# Residue changes at the interface between a nanobody and a DUF1990 domain-containing protein

## Sequences and site

The target was a DUF1990 domain-containing protein from Planctomycetia, and the binder was a nanobody of 122 residues. Both were numbered sequentially along the chains shown.

Target sequence: MDNWPDAKIRSTALWYIGKHAISTPEYRYTLVGDAHPEALARAALQPGELVIVSFFLAADGWFLLTTRRVLGAYAGREVAAATLDVRDTWFGDFKTGGRVGLGVMWLRLAGSDEAVLQYETWRASMAPIYYFRYWAIKYPVLDQLAAEPRAAADGGGV

Starting nanobody sequence: QVQLQESGGGLVQAGGSLRLSCAASGNIYSFNLMGWYRQAPGKEREFVASILTNGKASYADSVKGRFTISRDNAKNTVYLQMNSLKPEDTAVYYCAVVGRSRRTTRDVNEYWGQGTQVTVSS

Predicted starting complex, target first:
Amino acid sequence: MDNWPDAKIRSTALWYIGKHAISTPEYRYTLVGDAHPEALARAALQPGELVIVSFFLAADGWFLLTTRRVLGAYAGREVAAATLDVRDTWFGDFKTGGRVGLGVMWLRLAGSDEAVLQYETWRASMAPIYYFRYWAIKYPVLDQLAAEPRAAADGGGV
Amino acid sequence: QVQLQESGGGLVQAGGSLRLSCAASGNIYSFNLMGWYRQAPGKEREFVASILTNGKASYADSVKGRFTISRDNAKNTVYLQMNSLKPEDTAVYYCAVVGRSRRTTRDVNEYWGQGTQVTVSS
Repeated sequence: MDNWPDAKIRSTALWYIGKHAISTPEYRYTLVGDAHPEALARAALQPGELVIVSFFLAADGWFLLTTRRVLGAYAGREVAAATLDVRDTWFGDFKTGGRVGLGVMWLRLAGSDEAVLQYETWRASMAPIYYFRYWAIKYPVLDQLAAEPRAAADGGGV
Repeated sequence: QVQLQESGGGLVQAGGSLRLSCAASGNIYSFNLMGWYRQAPGKEREFVASILTNGKASYADSVKGRFTISRDNAKNTVYLQMNSLKPEDTAVYYCAVVGRSRRTTRDVNEYWGQGTQVTVSS
């Protein structure tokens, strides 16, 4: 449970992202501590809800990571989920050999729901990665409900 | 080594139907999202339809009511039933999959087929 006002959540999350990732240099598709107008036009922020990380490539490729929610669109699908409901995150090759590129992340959500979002790889990828890590650290009790034991998850292979 | 095998494209008259199939194989642990995109000459690739593991489907506005996406999770195959085809549907159709190719890593990747031509004559 988080009693913090959105402004405090935002400042603390941005501090954490900057401590463990590249502080807000200009990226191609990613903003930290700011929001793309094109993404804001597609989302309905709640009163007092503030953006922490923003990504915009296209109408079918954007996200806003806020003080409360994960909002975005990819592959003709929209997601609007409380960040507290994200149970696990999976990223692909976020380094892309030191070149800016595009990747996909998979989110496991509460209630056996899921989402896929596109993101900017290389240095910019640290922003969404550490955004979700900040929530996991802030609310460790919720992480005891995390995904299956790693050994058991391998039983469905080839 | 994920392989996507597309089939079902071809030439059809306006008002006709085609059914596209795409079978995903290889060292594949899970497929989380399967779908179809298309690209007409001189245009950018655009979204057509996608479907999650649980069967929830989504469609581009231009194809709603005419196209139906479905999947067979046991065969890791996605289908696109295209009815009431129009000349504007003429494009190369690409199968796309987001999933995990290995059971031992937490990676997730996007895979693309080679494309199949759909041509709708007036």

Every structure and every binding outcome described here was computed by a model; none was measured.

The modelled site was a set of target strands, carrying Tyr74, Arg77, Asp88, Trp90, Val104, Met105, Trp106, Glu114 and Val116, with loop residues such as Ala75, Gly76, Phe91 and Gly92 at the edges. It mixed broad aromatic and greasy surface with a few charges.

In the starting model, CDR3 of the nanobody covered the middle. Its Val108 lay against target Trp90, Phe91, Val104, Met105 and Trp106, while its Arg106 formed a salt bridge with target Asp88. CDR2 ran along target residues 75 to 77, helped by framework Phe47 on Ala75 and Gly76. CDR1 reached Trp106 and Val116 through Asn32 and Leu33. Each step below was compared with the template, meaning the best design up to that point.

## CDR1, CDR2 and the ends of CDR3

Step 1 combined L33M in CDR1 with S58T in CDR2. The predicted change in binding was a large decrease, so the template was kept. In the template, Leu33 packed against target Val116, and the Ser58 side chain hydrogen-bonded to the backbone of Gly76 while resting on Arg77. The model could not place the variant reliably, so its new contacts are unknown. Both replacements were conservative, which may mean that one of these spots tolerates little change in shape, but the pair cannot be separated.

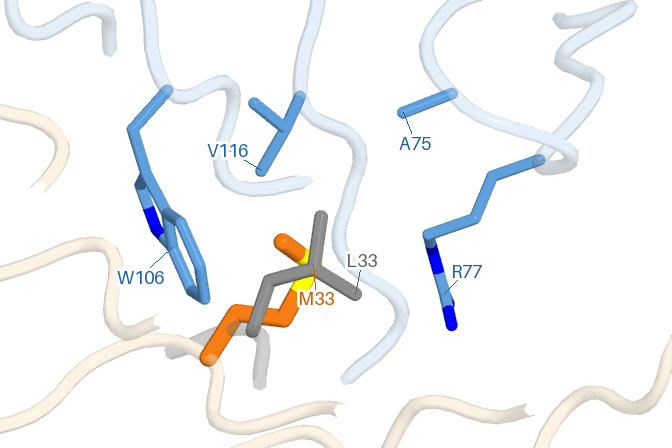
L33M, with the old side chain in gray, the new one in orange and target residues Ala75, Arg77, Trp106 and Val116 in blue. These views use one predicted model apiece and draw its polar contacts as dashes; some don't hold up in repeat predictions, and the text doesn't count them.

Step 2 combined V98A and D107H, both in CDR3. Together they made predicted binding far weaker, and the template stayed as it was. Val98 had packed on target Val116, and Asp107 had only grazed Trp90, Phe91 and Gly92. Alanine offers less greasy surface than valine, and histidine removes the negative charge of aspartate. Either loss could have mattered; with no dependable pose for the variant, the model did not show which.

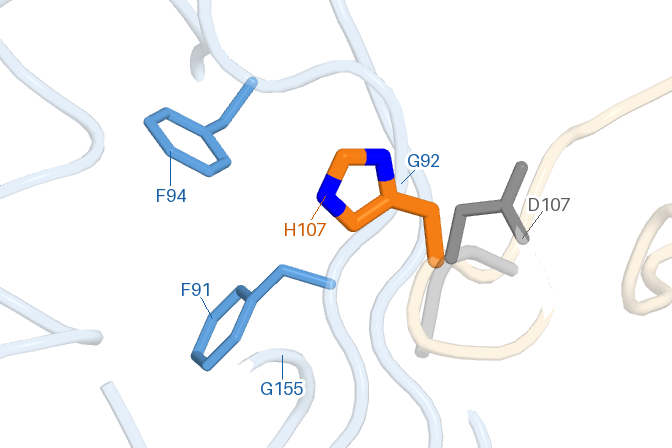
D107H beside target residues Phe91, Gly92 and Phe94.

Step 3 combined Y29K in CDR1 with L52Q in CDR2. The variant's computed affinity for the target was far lower than the template's, and neither change was carried forward. Tyr29 had packed on target Asp154, and Leu52 on Arg77 and Glu114. Glutamine is polar where leucine was greasy, which probably suited that packing less well. Lysine could in principle have paired with Asp154, but the variant's pose was too uncertain to tell, and the two effects remain entangled.

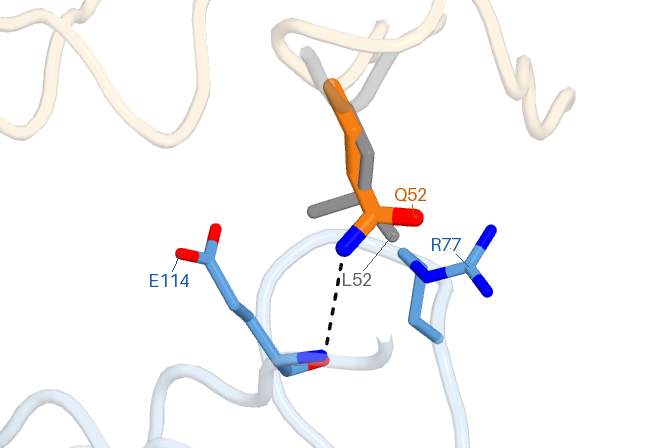
L52Q beside target residues Arg77 and Glu114.

## CDR3 over Val104

Step 4 was V108W in CDR3. Relative to the template, it greatly weakened the modelled association with the target, so Val108 was retained. This valine sat at the centre of the interface, touching Trp90, Phe91, Val104, Met105 and Trp106 of the target. Tryptophan is also greasy, so loss of hydrophobic character is an unlikely cause; its much larger size was probably too much for a spot already enclosed by five residues. The variant itself had no trustworthy pose to confirm this.

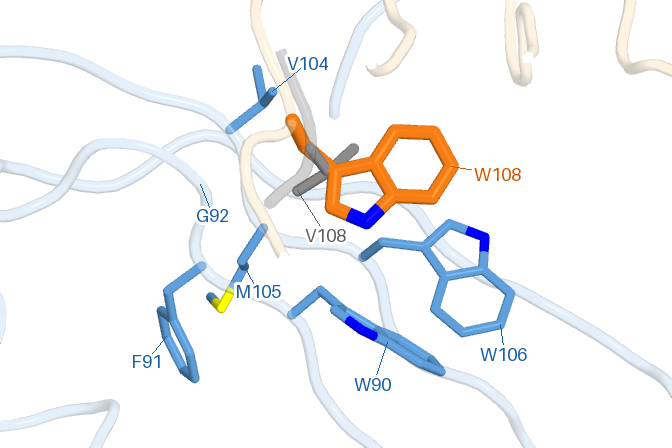
V108W among target residues Trp90, Phe91, Val104, Met105 and Trp106.

Step 5 was E110Y, near the end of CDR3. Its expected consequence was much weaker binding, and the template was unchanged. Glu110 had hydrogen-bonded to target Tyr74 and packed on Val104. Tyrosine can still form hydrogen bonds, but it is bulkier and lacks glutamate's negative charge, and one or both differences may explain the drop. Where the tyrosine would settle could not be modelled with confidence.

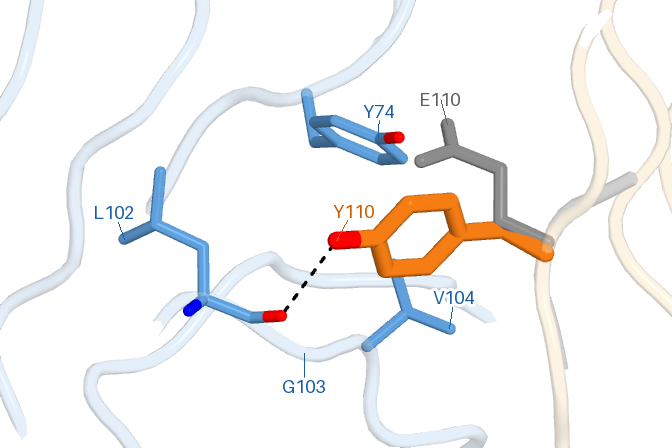
E110Y beside target residues Tyr74, Leu102, Gly103 and Val104.

## CDR2 and the start of CDR3

Step 6 combined T53N in CDR2 with V98P in CDR3. The predicted change in binding was a large decrease, and the template was kept. Thr53 had made only slight contact with target Glu114, whereas Val98 had packed on Val116. Proline restricts the backbone, which may have disturbed the start of CDR3, but T53N came with it and the blame cannot be assigned. No reliable placement was obtained for the pair.

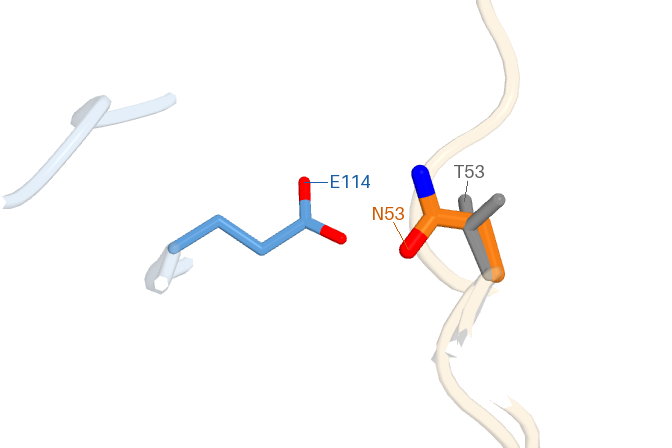
T53N laid onto the earlier design's pose, beside target residue Glu114.

Step 7 was G99A, at the start of CDR3. It made predicted binding stronger, and the variant became the new template. Neither the glycine nor the alanine had a steady contact with the target. Nearby, binder Arg100 gained packing on target Trp106, while Tyr29 in CDR1 lost its packing on Asp154. Alanine is less flexible than glycine, so it may have steadied the loop, but the contacts alone do not account for the gain.

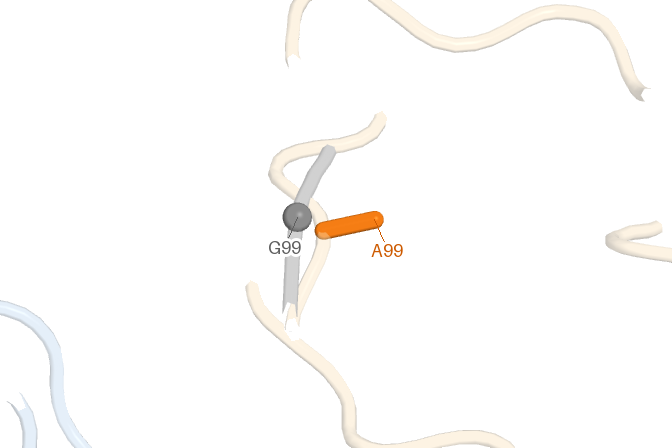
G99A, at a position with no target residue close enough to be drawn.

## The CDR3 stretch near Asp88 and Trp90

Step 8 combined T104S and T105R, neighbours in CDR3. The variant's predicted affinity was higher than that of the template, and both changes were carried forward. Thr104 had no steady contact, and Ser104 only brushed target Trp90. Thr105 had also touched Trp90 lightly, but Arg105 lay firmly against it and formed a salt bridge with Asp88. Opposite charges offer a plausible reason for the gain, though this step alone did not divide the credit between the two changes.

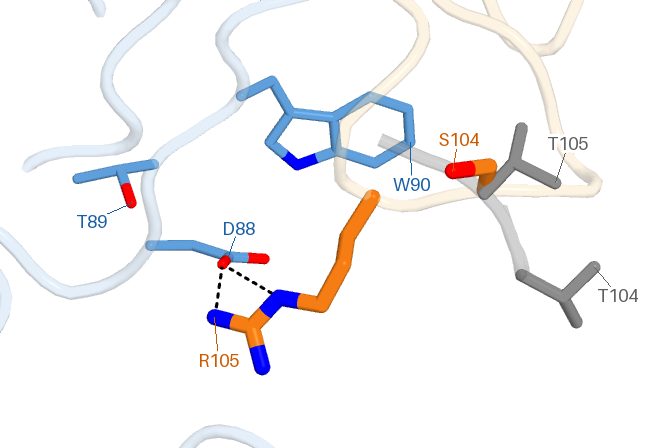
T105R and T104S, with the old binder laid onto the new pose, near target residues Asp88, Thr89 and Trp90.

Step 9 was N109V, further along CDR3. Relative to the template, it greatly weakened the computed association with the target, so Asn109 stayed. Asn109 had lightly touched target Asp93 and Val104; Val109 kept only the touch on Val104. A backbone-to-backbone hydrogen bond between binder Arg106 and target Gly92 also disappeared. Valine has no polar group to offer Asp93, which may be part of the reason.

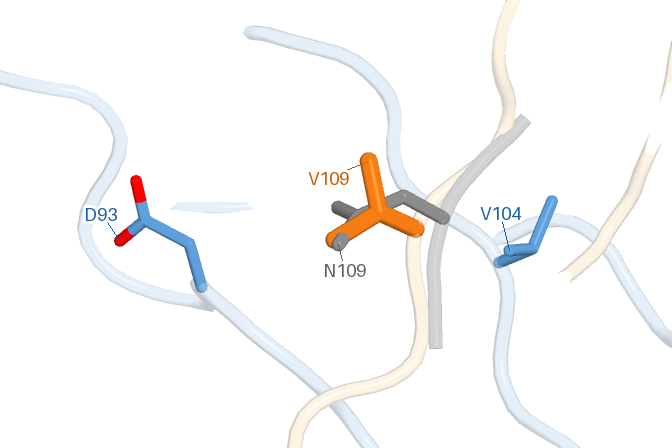
N109V beside target residues Asp93 and Val104.

Step 10 was R105T, which restored the starting residue at 105 while leaving Ser104 in place. The expected consequence was much weaker binding, and the template kept Arg105. The salt bridge to target Asp88 was lost, and the packing on Trp90 shrank to a light touch. Asn32 in CDR1 also lost a hydrogen bond to Glu114. Because only position 105 changed, this step tied a large predicted benefit to Arg105 itself, most simply through its positive charge.

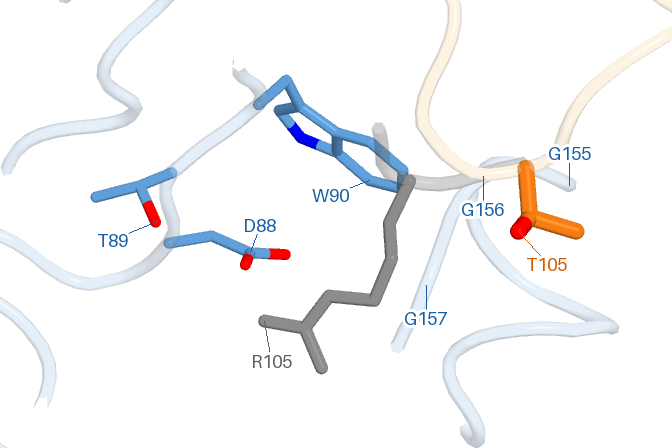
R105T near target residues Asp88, Thr89 and Trp90.

Step 11 was R105W. The predicted change in binding was again a large decrease, and the change was dropped. Trp105 still packed on target Trp90 and added Phe94, but it could not replace the salt bridge to Asp88. Contacts were also lost elsewhere: Asn32 to Glu114, Arg100 to Trp106, and the Arg106 backbone to Gly92. Extra aromatic surface apparently did not make up for the missing charge.

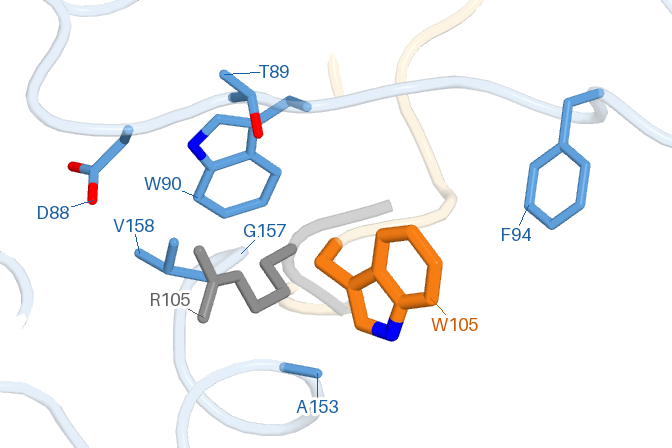
R105W near target residues Asp88, Trp90 and Phe94.

Step 12 was S104M. It made predicted binding stronger, and the variant became the template. Ser104 had only brushed target Trp90, and Met104 had no steady target contact at all. Away from the change, the backbone of Ser50 in CDR2 gained a hydrogen bond to Arg77. Nothing in the contacts links that gain to the methionine, so the improvement remains unexplained.

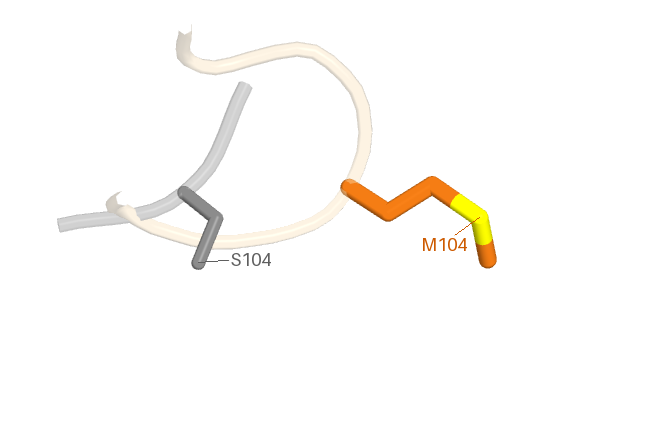
S104M, with the old binder laid onto the new pose and no target residue close enough to be drawn.

## Around Trp106 and Val116

Step 13 was R100I in CDR3. The variant's predicted affinity was far lower than the template's, and Arg100 was kept. Arg100 had packed on both target tryptophans, Trp90 and Trp106; Ile100 held only Trp90. The hydrogen bond from Asn32 to Glu114 was lost as well. Isoleucine is shorter than arginine, which may be why it covered less of the aromatic surface.

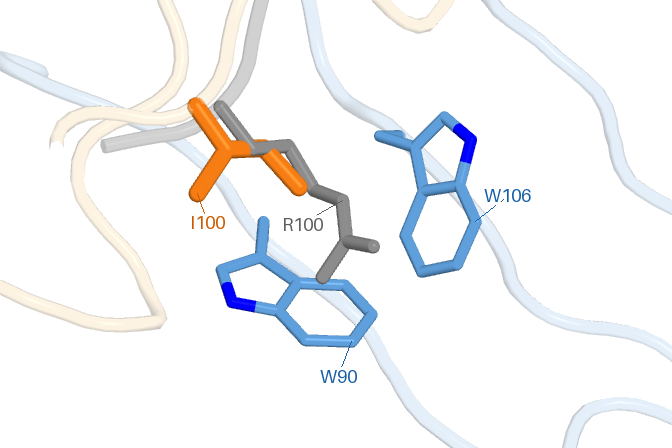
R100I beside target residues Trp90 and Trp106.

Step 14 was N32K in CDR1. Relative to the template, it greatly weakened the modelled association with the target, so Asn32 remained. Asn32 had packed on Trp106 and hydrogen-bonded to Glu114. Lys32 kept the packing but lost the hydrogen bond, even though its charge is opposite to that of glutamate. Thr53 also lost its backbone hydrogen bond to Glu114, Arg100 its packing on Trp106, and Val108 its packing on Phe91. New packing of Leu33 on Arg77 and Val98 on Val104 evidently did not compensate.

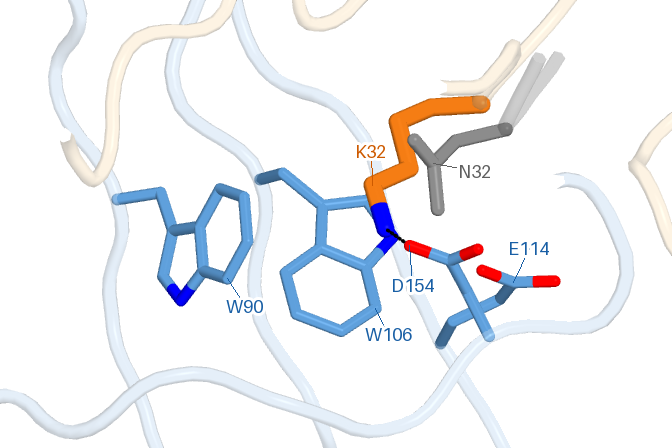
N32K near target residues Trp90, Trp106, Glu114 and Asp154.

Step 15 was V98L in CDR3. The expected consequence was much weaker binding, and Val98 was retained. Val98 had packed on target Val116. Leucine is just as greasy but larger, so limited space is a plausible cause, although the variant had no dependable pose to show it.

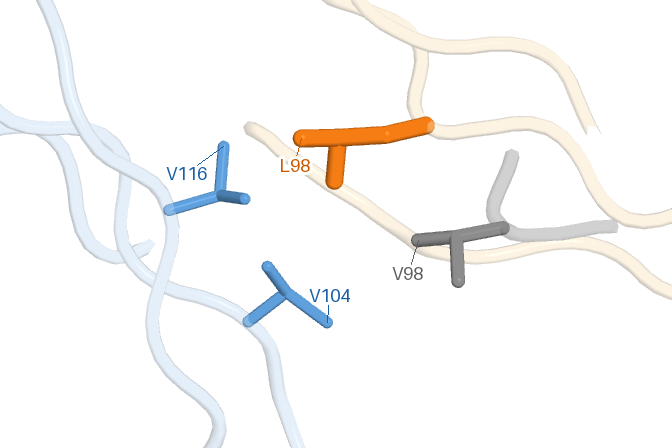
V98L beside target residues Val104 and Val116.

## The final interface

The best design overall was the one reached at step 12, which differed from the start by G99A, T104M and T105R. Its predicted binding was far stronger than the starting design's, and its interface was modelled with confidence.

Final nanobody sequence: QVQLQESGGGLVQAGGSLRLSCAASGNIYSFNLMGWYRQAPGKEREFVASILTNGKASYADSVKGRFTISRDNAKNTVYLQMNSLKPEDTAVYYCAVVARSRRMRRDVNEYWGQGTQVTVSS

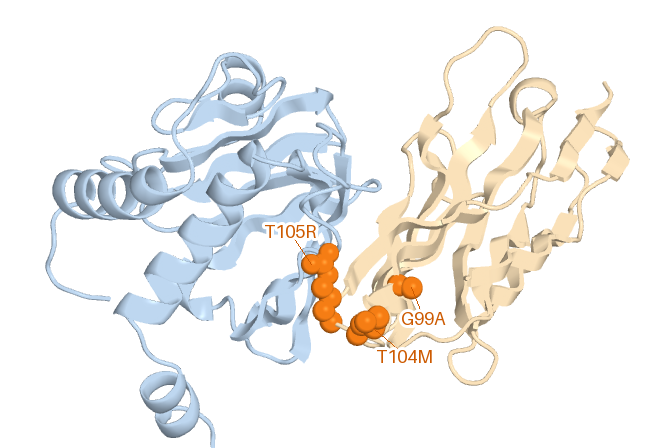
The whole final complex, with the target in pale blue, the binder in pale orange and the side chains that differ from the start as orange spheres.

## What this target wants from a binder

The predictions favored a compact, greasy centre. Valine at binder position 108 faced target Trp90, Phe91, Val104 and Met105, and tryptophan there was strongly disfavored. Valine also looked best at 98, against target Val116: leucine alone was much worse, while alanine and proline were tested only alongside other changes.

Around that centre, the predictions favored charge and polarity matched to the target. Arginine at 105 was preferred to both threonine and tryptophan, which points to a positive charge near target Asp88. Some doubt remains about how it acts, since the final model's steady salt bridge to Asp88 came from Arg106. Arginine at 100 suited the two tryptophans better than isoleucine did. Asparagine at 32 suited Trp106 and Glu114 better than lysine, so an opposite charge alone was not enough. Glutamate at 110, near Tyr74, and asparagine at 109, near Asp93, were each preferred to the single replacement tried.

Along CDR2, Ser50, Lys56 and Ser58 hydrogen-bonded to target residues 75 to 77, and Leu52 packed on Arg77 and Glu114. Keeping these contacts seems prudent, but changes at 52 and 58 were tried only in pairs, and 50 and 56 were never changed. Finally, G99A and S104M were favored without steady contacts of their own, a reminder that loop positions facing away from the target can still matter. What the predictions advised against was added bulk at the packed centre and the loss of polar or charged partners at its edge.